The target is ubiquitinyl hydrolase 1.

Target sequence: MCIRKVFDSSVRYAENLQQLNNGKKIPPSGWKCEKCELTTNLWLNLTDGSILCGRRFFDGSGGNNHAVEHFQEVKYPLAVKLGTITATSGDVYSYVEDDMVEDPYLAKHLAHFGINVAALEK

Starting minibinder sequence: DSLSEVVEIFKEALEDNGLSYKAERDGNVAVIRFIYKGTNRLFALEYFKKSRSIMIDLFNLDNGGYDTGDEKDKKDRKKILKIMKKYLASR

Structure prediction before any mutation:
Amino acid sequence: MCIRKVFDSSVRYAENLQQLNNGKKIPPSGWKCEKCELTTNLWLNLTDGSILCGRRFFDGSGGNNHAVEHFQEVKYPLAVKLGTITATSGDVYSYVEDDMVEDPYLAKHLAHFGINVAALEK
Amino acid sequence: DSLSEVVEIFKEALEDNGLSYKAERDGNVAVIRFIYKGTNRLFALEYFKKSRSIMIDLFNLDNGGYDTGDEKDKKDRKKILKIMKKYLASR
């Protein structure tokens, strides 16, 4: 989860976000990193629907860097943290800004992957 | 700084619940290790400068550092996160 967010009025890349027509649908739970066995600390890329683990921290904890490595290869800028999606919000990260951002179109972007945020209670 | 403030809130929450912990920090990342109902846990707190936000993750260290996915693990995560949300809201 993310706390103490302060966002500017607009988020670059969100209004005109490219989303691929690759038929990918994301289930409501049971996610796993596509490149390792991690089932937590997972990022859904809003362009291609990849589910990949987050960064490794200084003490060896965290993820296996698969999401950031994927960005370095394909340059798709926005990802949402799986498990943080509610009817009204989600923790979105921009690799270009290297910071948390607000995606005012998140519900539309998630619907592309078959995620119905209105069915999420609370 | 904002990260230190949140780390101190988390320490207070753990202490008030009778939980021992070890905290470490490097730059914009802090980690707090503790045991909850027999399971080794880690909070990771990452500070982001422009949004002034802190991302908080909770890990299960007893299975290679990651959650087992069983019902006890899910229930315990929910309880731990509820405690921290209460303490954050009180500040």
């Amino acid at each position: 989860m993310c706390i103490r967010k302060v966002f500017d009025s607009s988020v670059r890349y969100a209004e005109n976000l490219q989303q691929l027509n690759n038929g990918k649908k994301i289930p409501p739970s049971g996610w796993k990193c596509e490149k390792c066995e991690l089932t937590t600390n997972l990022w859904l890329n809003l362009t291609d629907g990849s589910i990949l683990c987050g960064r490794r921290f200084f003490d060896g904890s965290g993820g296996n860097n698969h999401a950031v490595e994927h960005f370095q290869e394909v340059k798709y800028p926005l990802a949402v943290k799986l498990g943080t999606i509610t009817a009204t919000s989600g923790d979105v990260y921009s690799y270009v800004e290297d910071d948390m951002v607000e995606d005012p179109y998140l519900a539309k972007h998630l619907a592309h992957f078959g995620i119905n945020v209105a069915a999420l209670e609370k | 700084d904002s990260l230190s403030e949140v780390v101190e809130i988390f320490k207070e929450a753990l202490e008030d619940n009778g939980l021992s912990y070890k905290a470490e920090r490097d730059g914009n990342v802090a980690v707090i290790r503790f045991i909850y109902k027999g399971t080794n846990r880690l909070f990771a707190l990452e500070y982001f400068k422009k949004s002034r936000s802190i991302m908080i993750d909770l890990f299960n260290l007893d299975n290679g550092g990651y959650d087992t996915g069983d019902e006890k693990d899910k229930k315990d995560r929910k309880k731990i996160l509820k405690i921290m949300k209460k303490y954050l809201a009180s500040r």

Every structure here is computed, and every outcome comes from comparing predicted interfaces, not from measurement.

## Trial 1

What does E24W+F59Y+K85W do to the starting binder?

It ranks about the same, so the parent sequence stays. The hydroxyl-bearing Y59 adds a hydrogen bond to target N41 and reaches T40, but leaves F57. Binder W24 still lies against target F58, without glutamate's charge near D59, while W85 loses lysine's contact with target M1. Gains and losses may cancel.

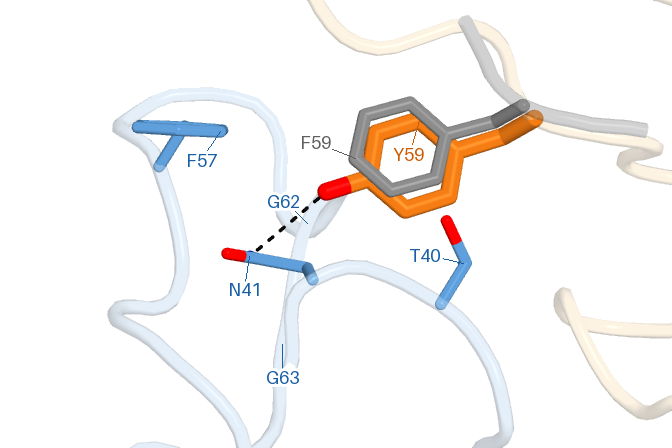
F59Y beside target T40, N41 and F57, with the old side chain gray, the new one orange and target residues blue. In every panel, a dashed line is a polar contact in that particular model; the text counts only contacts that most of the models share.

## Trial 2

How does V31R+L42Q+I54W fare?

It is predicted to bind far worse, with no reliable placement on the target. In the parent sequence, these strand residues meet target F58 and D59, S61, and I3, respectively. Arginine or tryptophan may crowd sites that suit compact hydrophobic side chains.

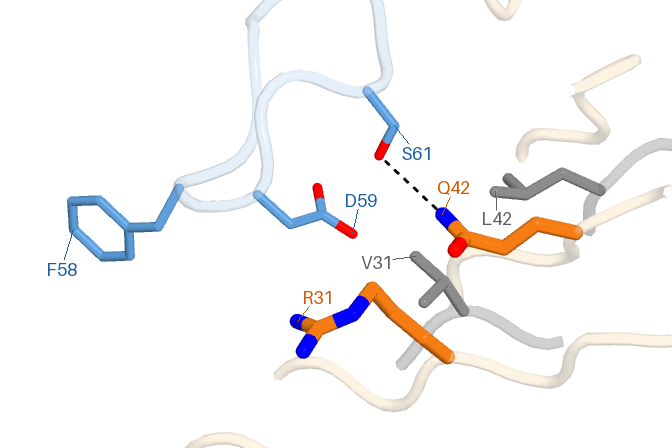
V31R+L42Q near target F58, D59 and S61.

## Trial 3

What follows from D26E+I56M+K82E?

The variant ranks higher and becomes the parent sequence. Binder M56 keeps isoleucine's backbone hydrogen bond to target M1 and its packing against M1 and I3. Binder E26 still meets target F58, and E82 makes no lasting contact. Elsewhere, binder F10 reaches target I3 and binder K50 pairs with target E97, though some other packing is lost. Flexible, unbranched methionine may let the strand settle better, but its effect is not isolated.

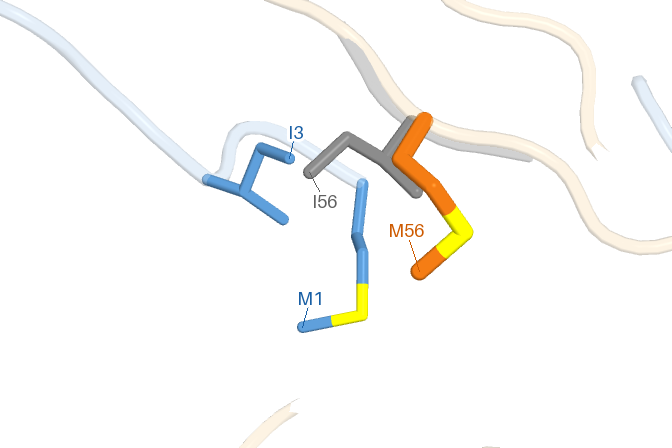
I56M beside target M1 and I3.

## Trial 4

How does the complex respond to V31H+F48M+G65H?

These substitutions are predicted to destabilize it greatly. Binder H31 hydrogen-bonds to target D59 but trades F58 for F57, and M48 loses phenylalanine's contact with target M100. In the binder's loop, H65 touches target L38 and S61 but lacks glycine's backbone bond to T40. The new contacts apparently cannot replace the old.

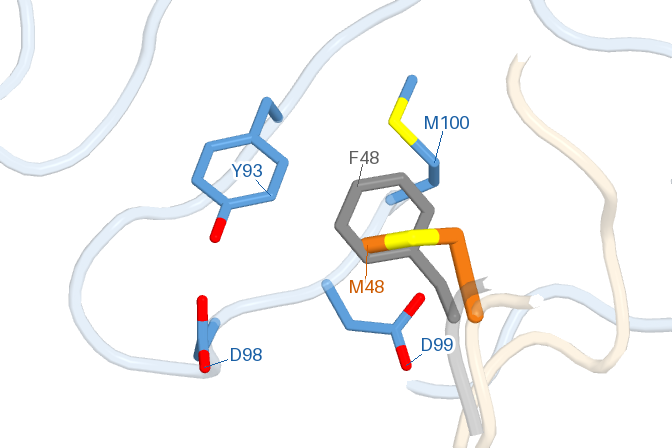
F48M among target Y93, D99 and M100.

## Trial 5

Where does E26D+M56I+Y66D rank?

Far lower, and the binder's position becomes uncertain. Two substitutions restore starting residues, while Y66D removes a loop ring that rests on target E37 and L38. Aspartate could repel that glutamate, although the reversions may be enough to explain the drop.

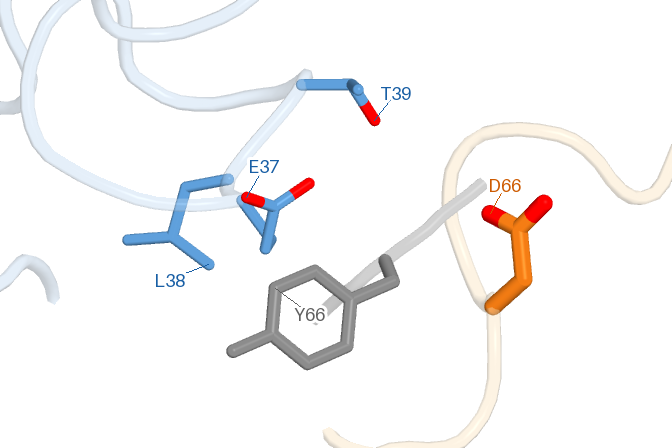
Y66D overlaid on the parent's pose, near target E37, L38 and T39.

## Trial 6

What is the effect of E26D+V29E?

The pair is predicted to weaken binding sharply, and no convincing complex emerges. In the parent sequence, V29 lies against target F57 and F58, and E26 also touches F58. A carboxylate probably suits this aromatic patch poorly, since burying a charge costs it its surrounding water.

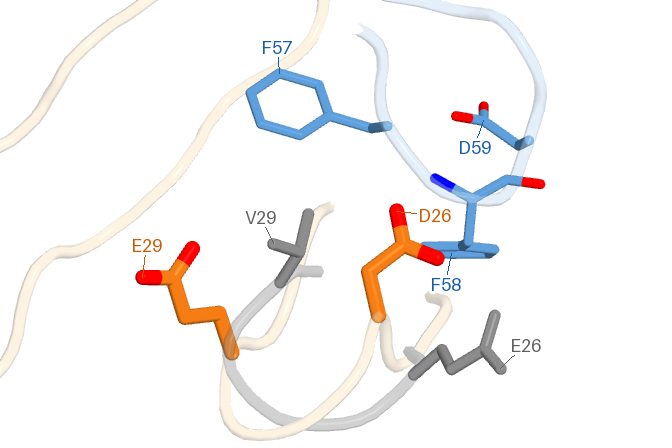
E26D+V29E overlaid on the parent's pose, near target F57, F58 and D59.

## Trial 7

What happens when two arginines turn aromatic in R33Y+R52F?

The variant is expected to be a weaker binder. At binder position 33, a salt bridge to target D59 becomes a simple hydrogen bond. Binder F52 keeps target V6 but loses F7, and the salt bridge from binder K50 to target E97 disappears. Reduced charge pairing is a plausible cause.

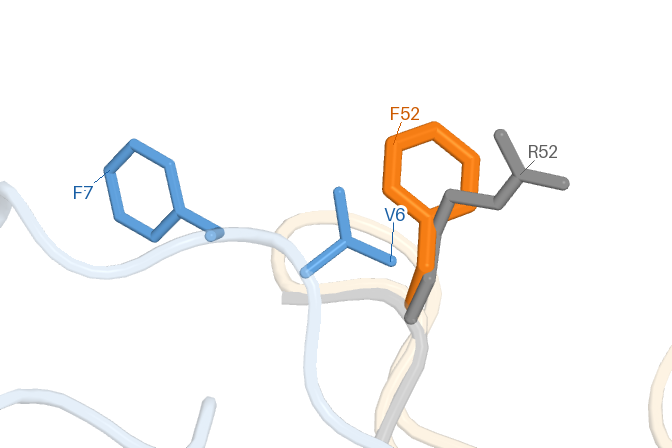
R52F beside target V6 and F7.

## Trial 8

How does L45Q+S51Q+M56S compare with the parent sequence?

It ranks far lower, with no dependable bound structure. Binder S51 normally hydrogen-bonds to target D99 and the backbone of V6 and F7, in a loop where glutamine may not fit. M56S and L45Q also remove hydrophobic bulk near target I3, though the leucine only grazes it.

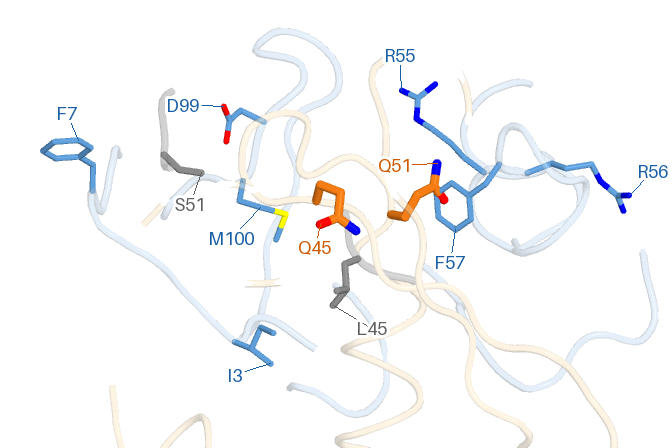
L45Q+S51Q overlaid on the parent's pose, near target I3, F7 and D99.

## Trial 9

What does E46W+I54D+M55Y do?

It is predicted to destabilize the complex severely, leaving the binding geometry unresolved. In the parent sequence, I54 packs and pairs backbones with target I3 and R4, M55 nestles among target M1, C2, D91 and M100, and E46 just brushes target F57. Aspartate likely spoils hydrophobic packing, and tyrosine may be too rigid for methionine's site.

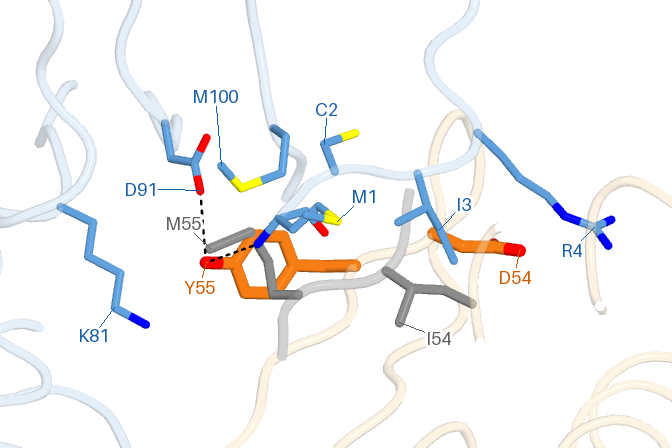
I54D+M55Y among target M1, C2, I3, R4 and M100.

## Trial 10

What comes of L42P+D57A?

This variant is predicted to bind worse. Alanine cannot form the salt bridge from binder D57 to target K81. Binder P42 still touches target S61, but proline lacks a backbone hydrogen-bond donor and may strain its strand. Either could contribute, as could the binder's lost contacts with target F7.

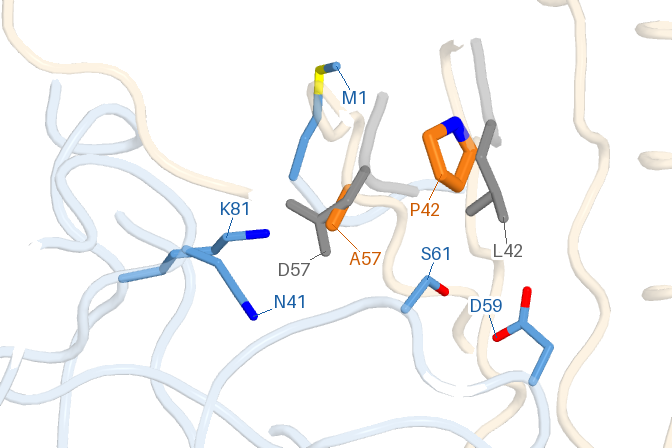
L42P+D57A near target N41, S61 and K81.

## Trial 11

Where does E24D+K50L+R52M place the design?

About level with the parent sequence, which is kept. Binder L50 gives up the salt bridge to target E97 but retains packing and a backbone bond with D99. Binder M52 holds target V6 without F7, and D24 keeps target F58 while escaping the like charge of D59. The lost contacts may be dispensable, or offset by reduced repulsion.

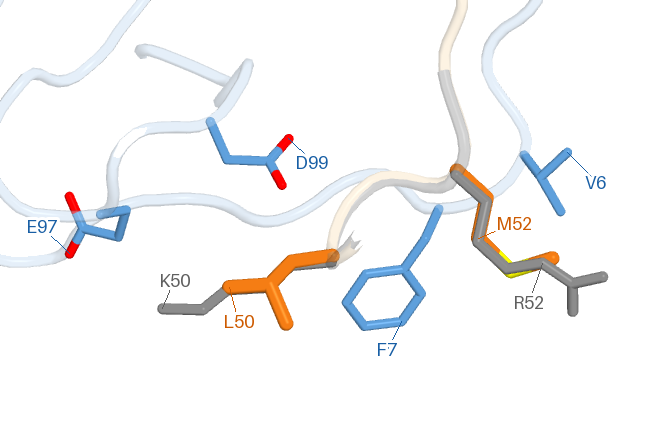
K50L+R52M near target V6, F7, E97 and D99.

## Trial 12

How does E26P+M55Q affect the interaction?

It is predicted to weaken binding. Binder Q55 gains hydrogen bonds to target K81 and D91 but loses methionine's contact with M1, and such bonds may not repay the cost of burying an amide. Binder P26 still meets target F58, yet could distort the sheet, where V31 and L42 lose their hold on target D59 and S61.

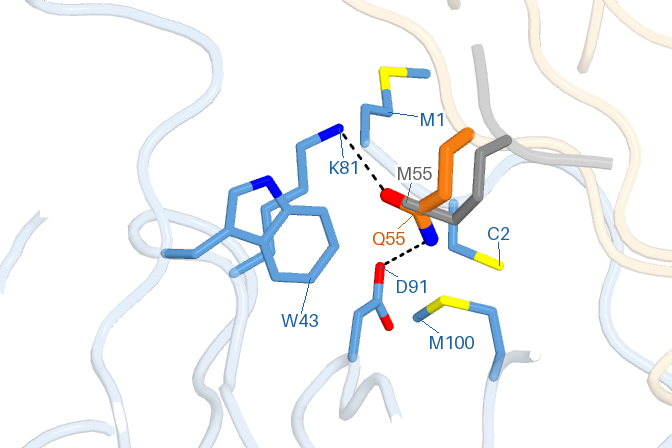
M55Q among target M1, C2, K81, D91 and M100.

## Trial 13

What is the result of the loop substitutions K49Y+G65N?

A much weaker binder is expected, one that cannot be placed with confidence. Both original residues hydrogen-bond through their backbones, K49 to target D99 and G65 to target T40. Altered loop shapes might be responsible, but the contacts do not settle the cause.

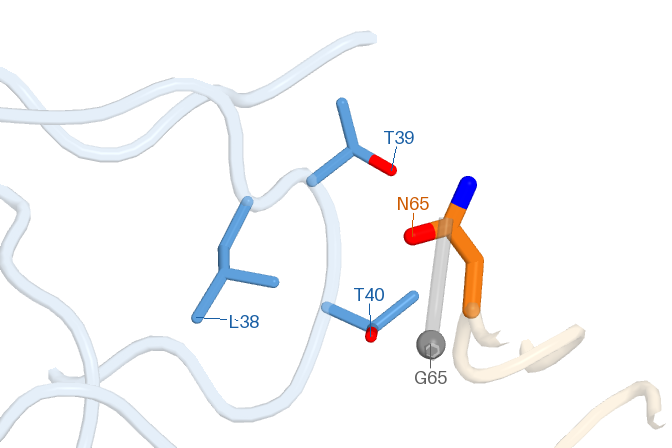
G65N beside target L38, T39 and T40.

## Trial 14

What does E26D+M56I do on its own?

It ranks far lower, although both residues keep their target partners. The losses lie elsewhere: binder F10, S51 and R52 lose contacts with target I3, F7 and V6, respectively. Branched isoleucine may shift the strand pairing. This pair also suffices for a drop like that in trial 5, so Y66D need not be to blame there.

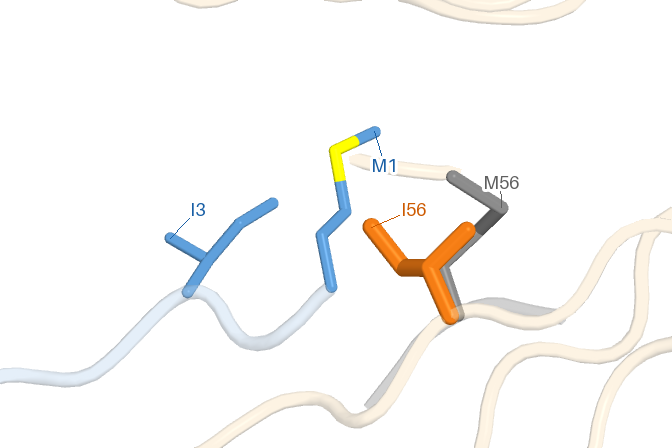
M56I beside target M1 and I3.

## Trial 15

And how does E26D+V29I+M56I fare?

It is predicted to bind worse than the parent sequence, by a smaller margin than in trial 14. Binder I29 covers target F57 and F58 as valine does, and its extra carbon may partly offset the reversions. Binder F10 again leaves target I3, but the contacts with target V6 and F7 survive.

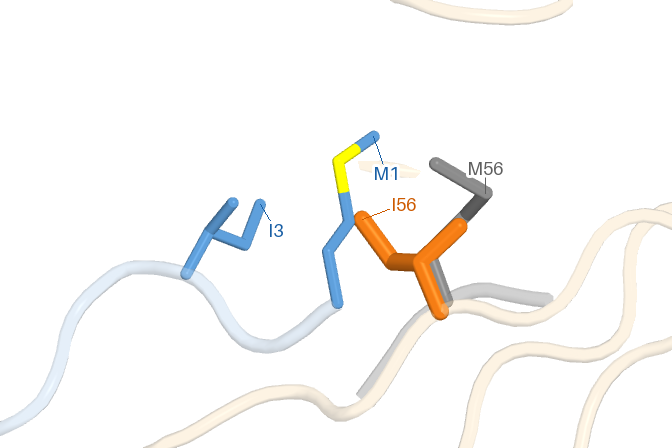
M56I with target M1 and I3.

## Trial 16

What happens with G65E+S90E?

The pair is predicted to stabilize the complex and is carried into the parent sequence. Where glycine offers only a backbone bond to target T40, binder E65 packs against target L38, hydrogen-bonds to T40 and bonds through its backbone to T39. Binder position 90, in a helix, has no lasting target contact before or after, so G65E is the likelier cause, though it is not tested alone.

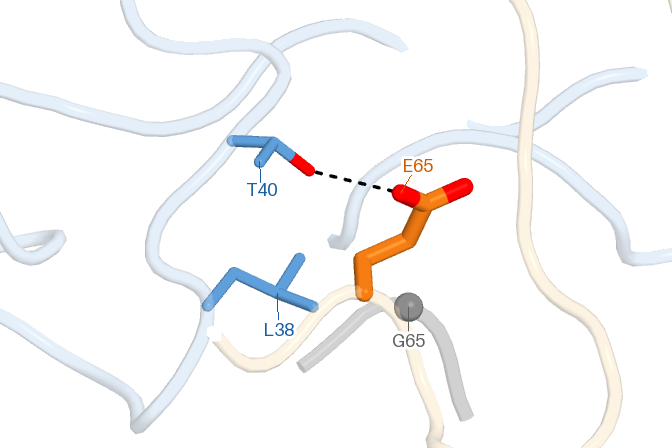
G65E beside target L38 and T40.

## Trial 17

How does the fourth strand respond to R52G+S53L+I54V?

The design ranks far lower. Binder G52 has no side chain to lay on target V6 and F7, and L53 moves from target K5 to R4 and M100. Binder V54 loses both packing and backbone bonds with target I3 and R4, suggesting that the paired strands partly separate.

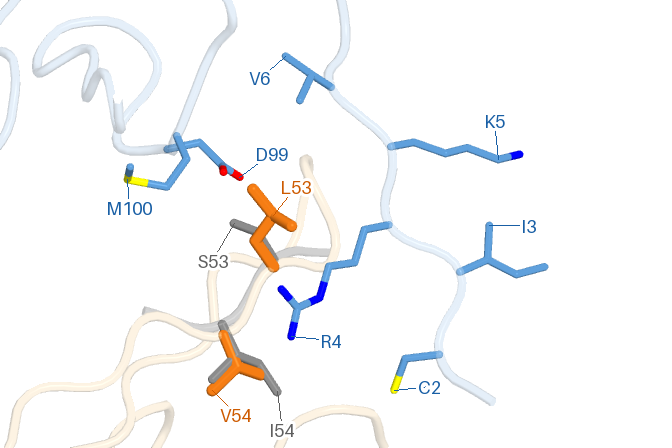
S53L+I54V near target I3, R4, K5 and M100.

## Trial 18

What follows from M56I+E65G?

It is predicted to weaken binding greatly. Binder G65 only skims target T40, giving up glutamate's contacts with L38 and T39. Binder I56 keeps its partners, but contacts elsewhere with target I3, V6 and F7 vanish as in trial 14. Since binder E26 is present this time, the repeated pattern points toward M56I.

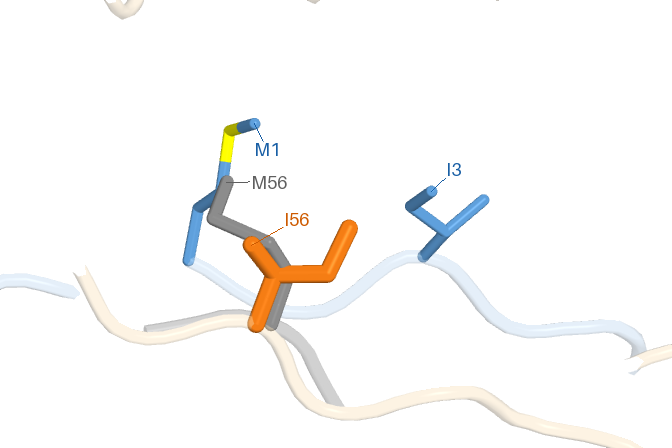
M56I next to target M1 and I3.

## What the predictions favor

The best design carries D26E+I56M+K82E from trial 3 and G65E+S90E from trial 16. Its interface is confidently modelled, and it is predicted to bind far better than the start.

Final sequence: DSLSEVVEIFKEALEDNGLSYKAEREGNVAVIRFIYKGTNRLFALEYFKKSRSIMMDLFNLDNGEYDTGDEKDKKDRKKILEIMKKYLAER

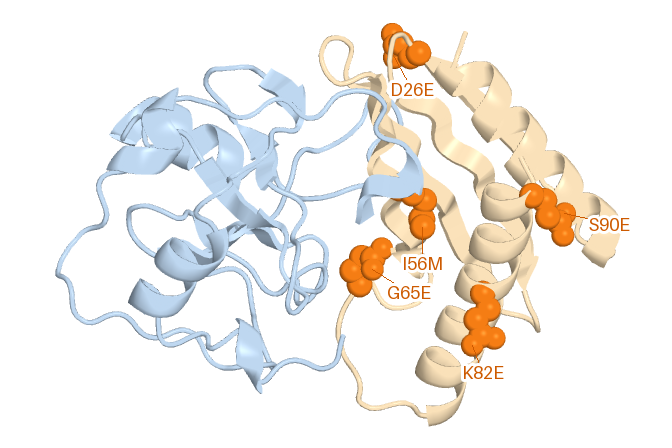
The final complex, with the target pale blue, the binder pale orange and side chains that differ from the start as orange spheres.

The predictions favor a binder strand and loop that pair backbones with the target's M1 to F7 segment. That means a small hydrogen-bonding S51 and hydrophobic I54, M55 and M56, with binder F10 and L88 helping to cover target I3. Binder positions 29 and 31 favor aliphatic side chains against target F57 and F58, with binder E26 alongside, while aromatic F48 suits target Y93 and M100.

Among polar contacts, the models favor binder R33 opposite target D59, binder D57 opposite target K81, and binder E65 beside target L38 to T40. The salt bridge from binder K50 appears less important.

They disfavor charged or polar residues at the hydrophobic sites, proline in the strands, and a return to isoleucine at 56. Because substitutions come in groups, these preferences for single positions remain inferences.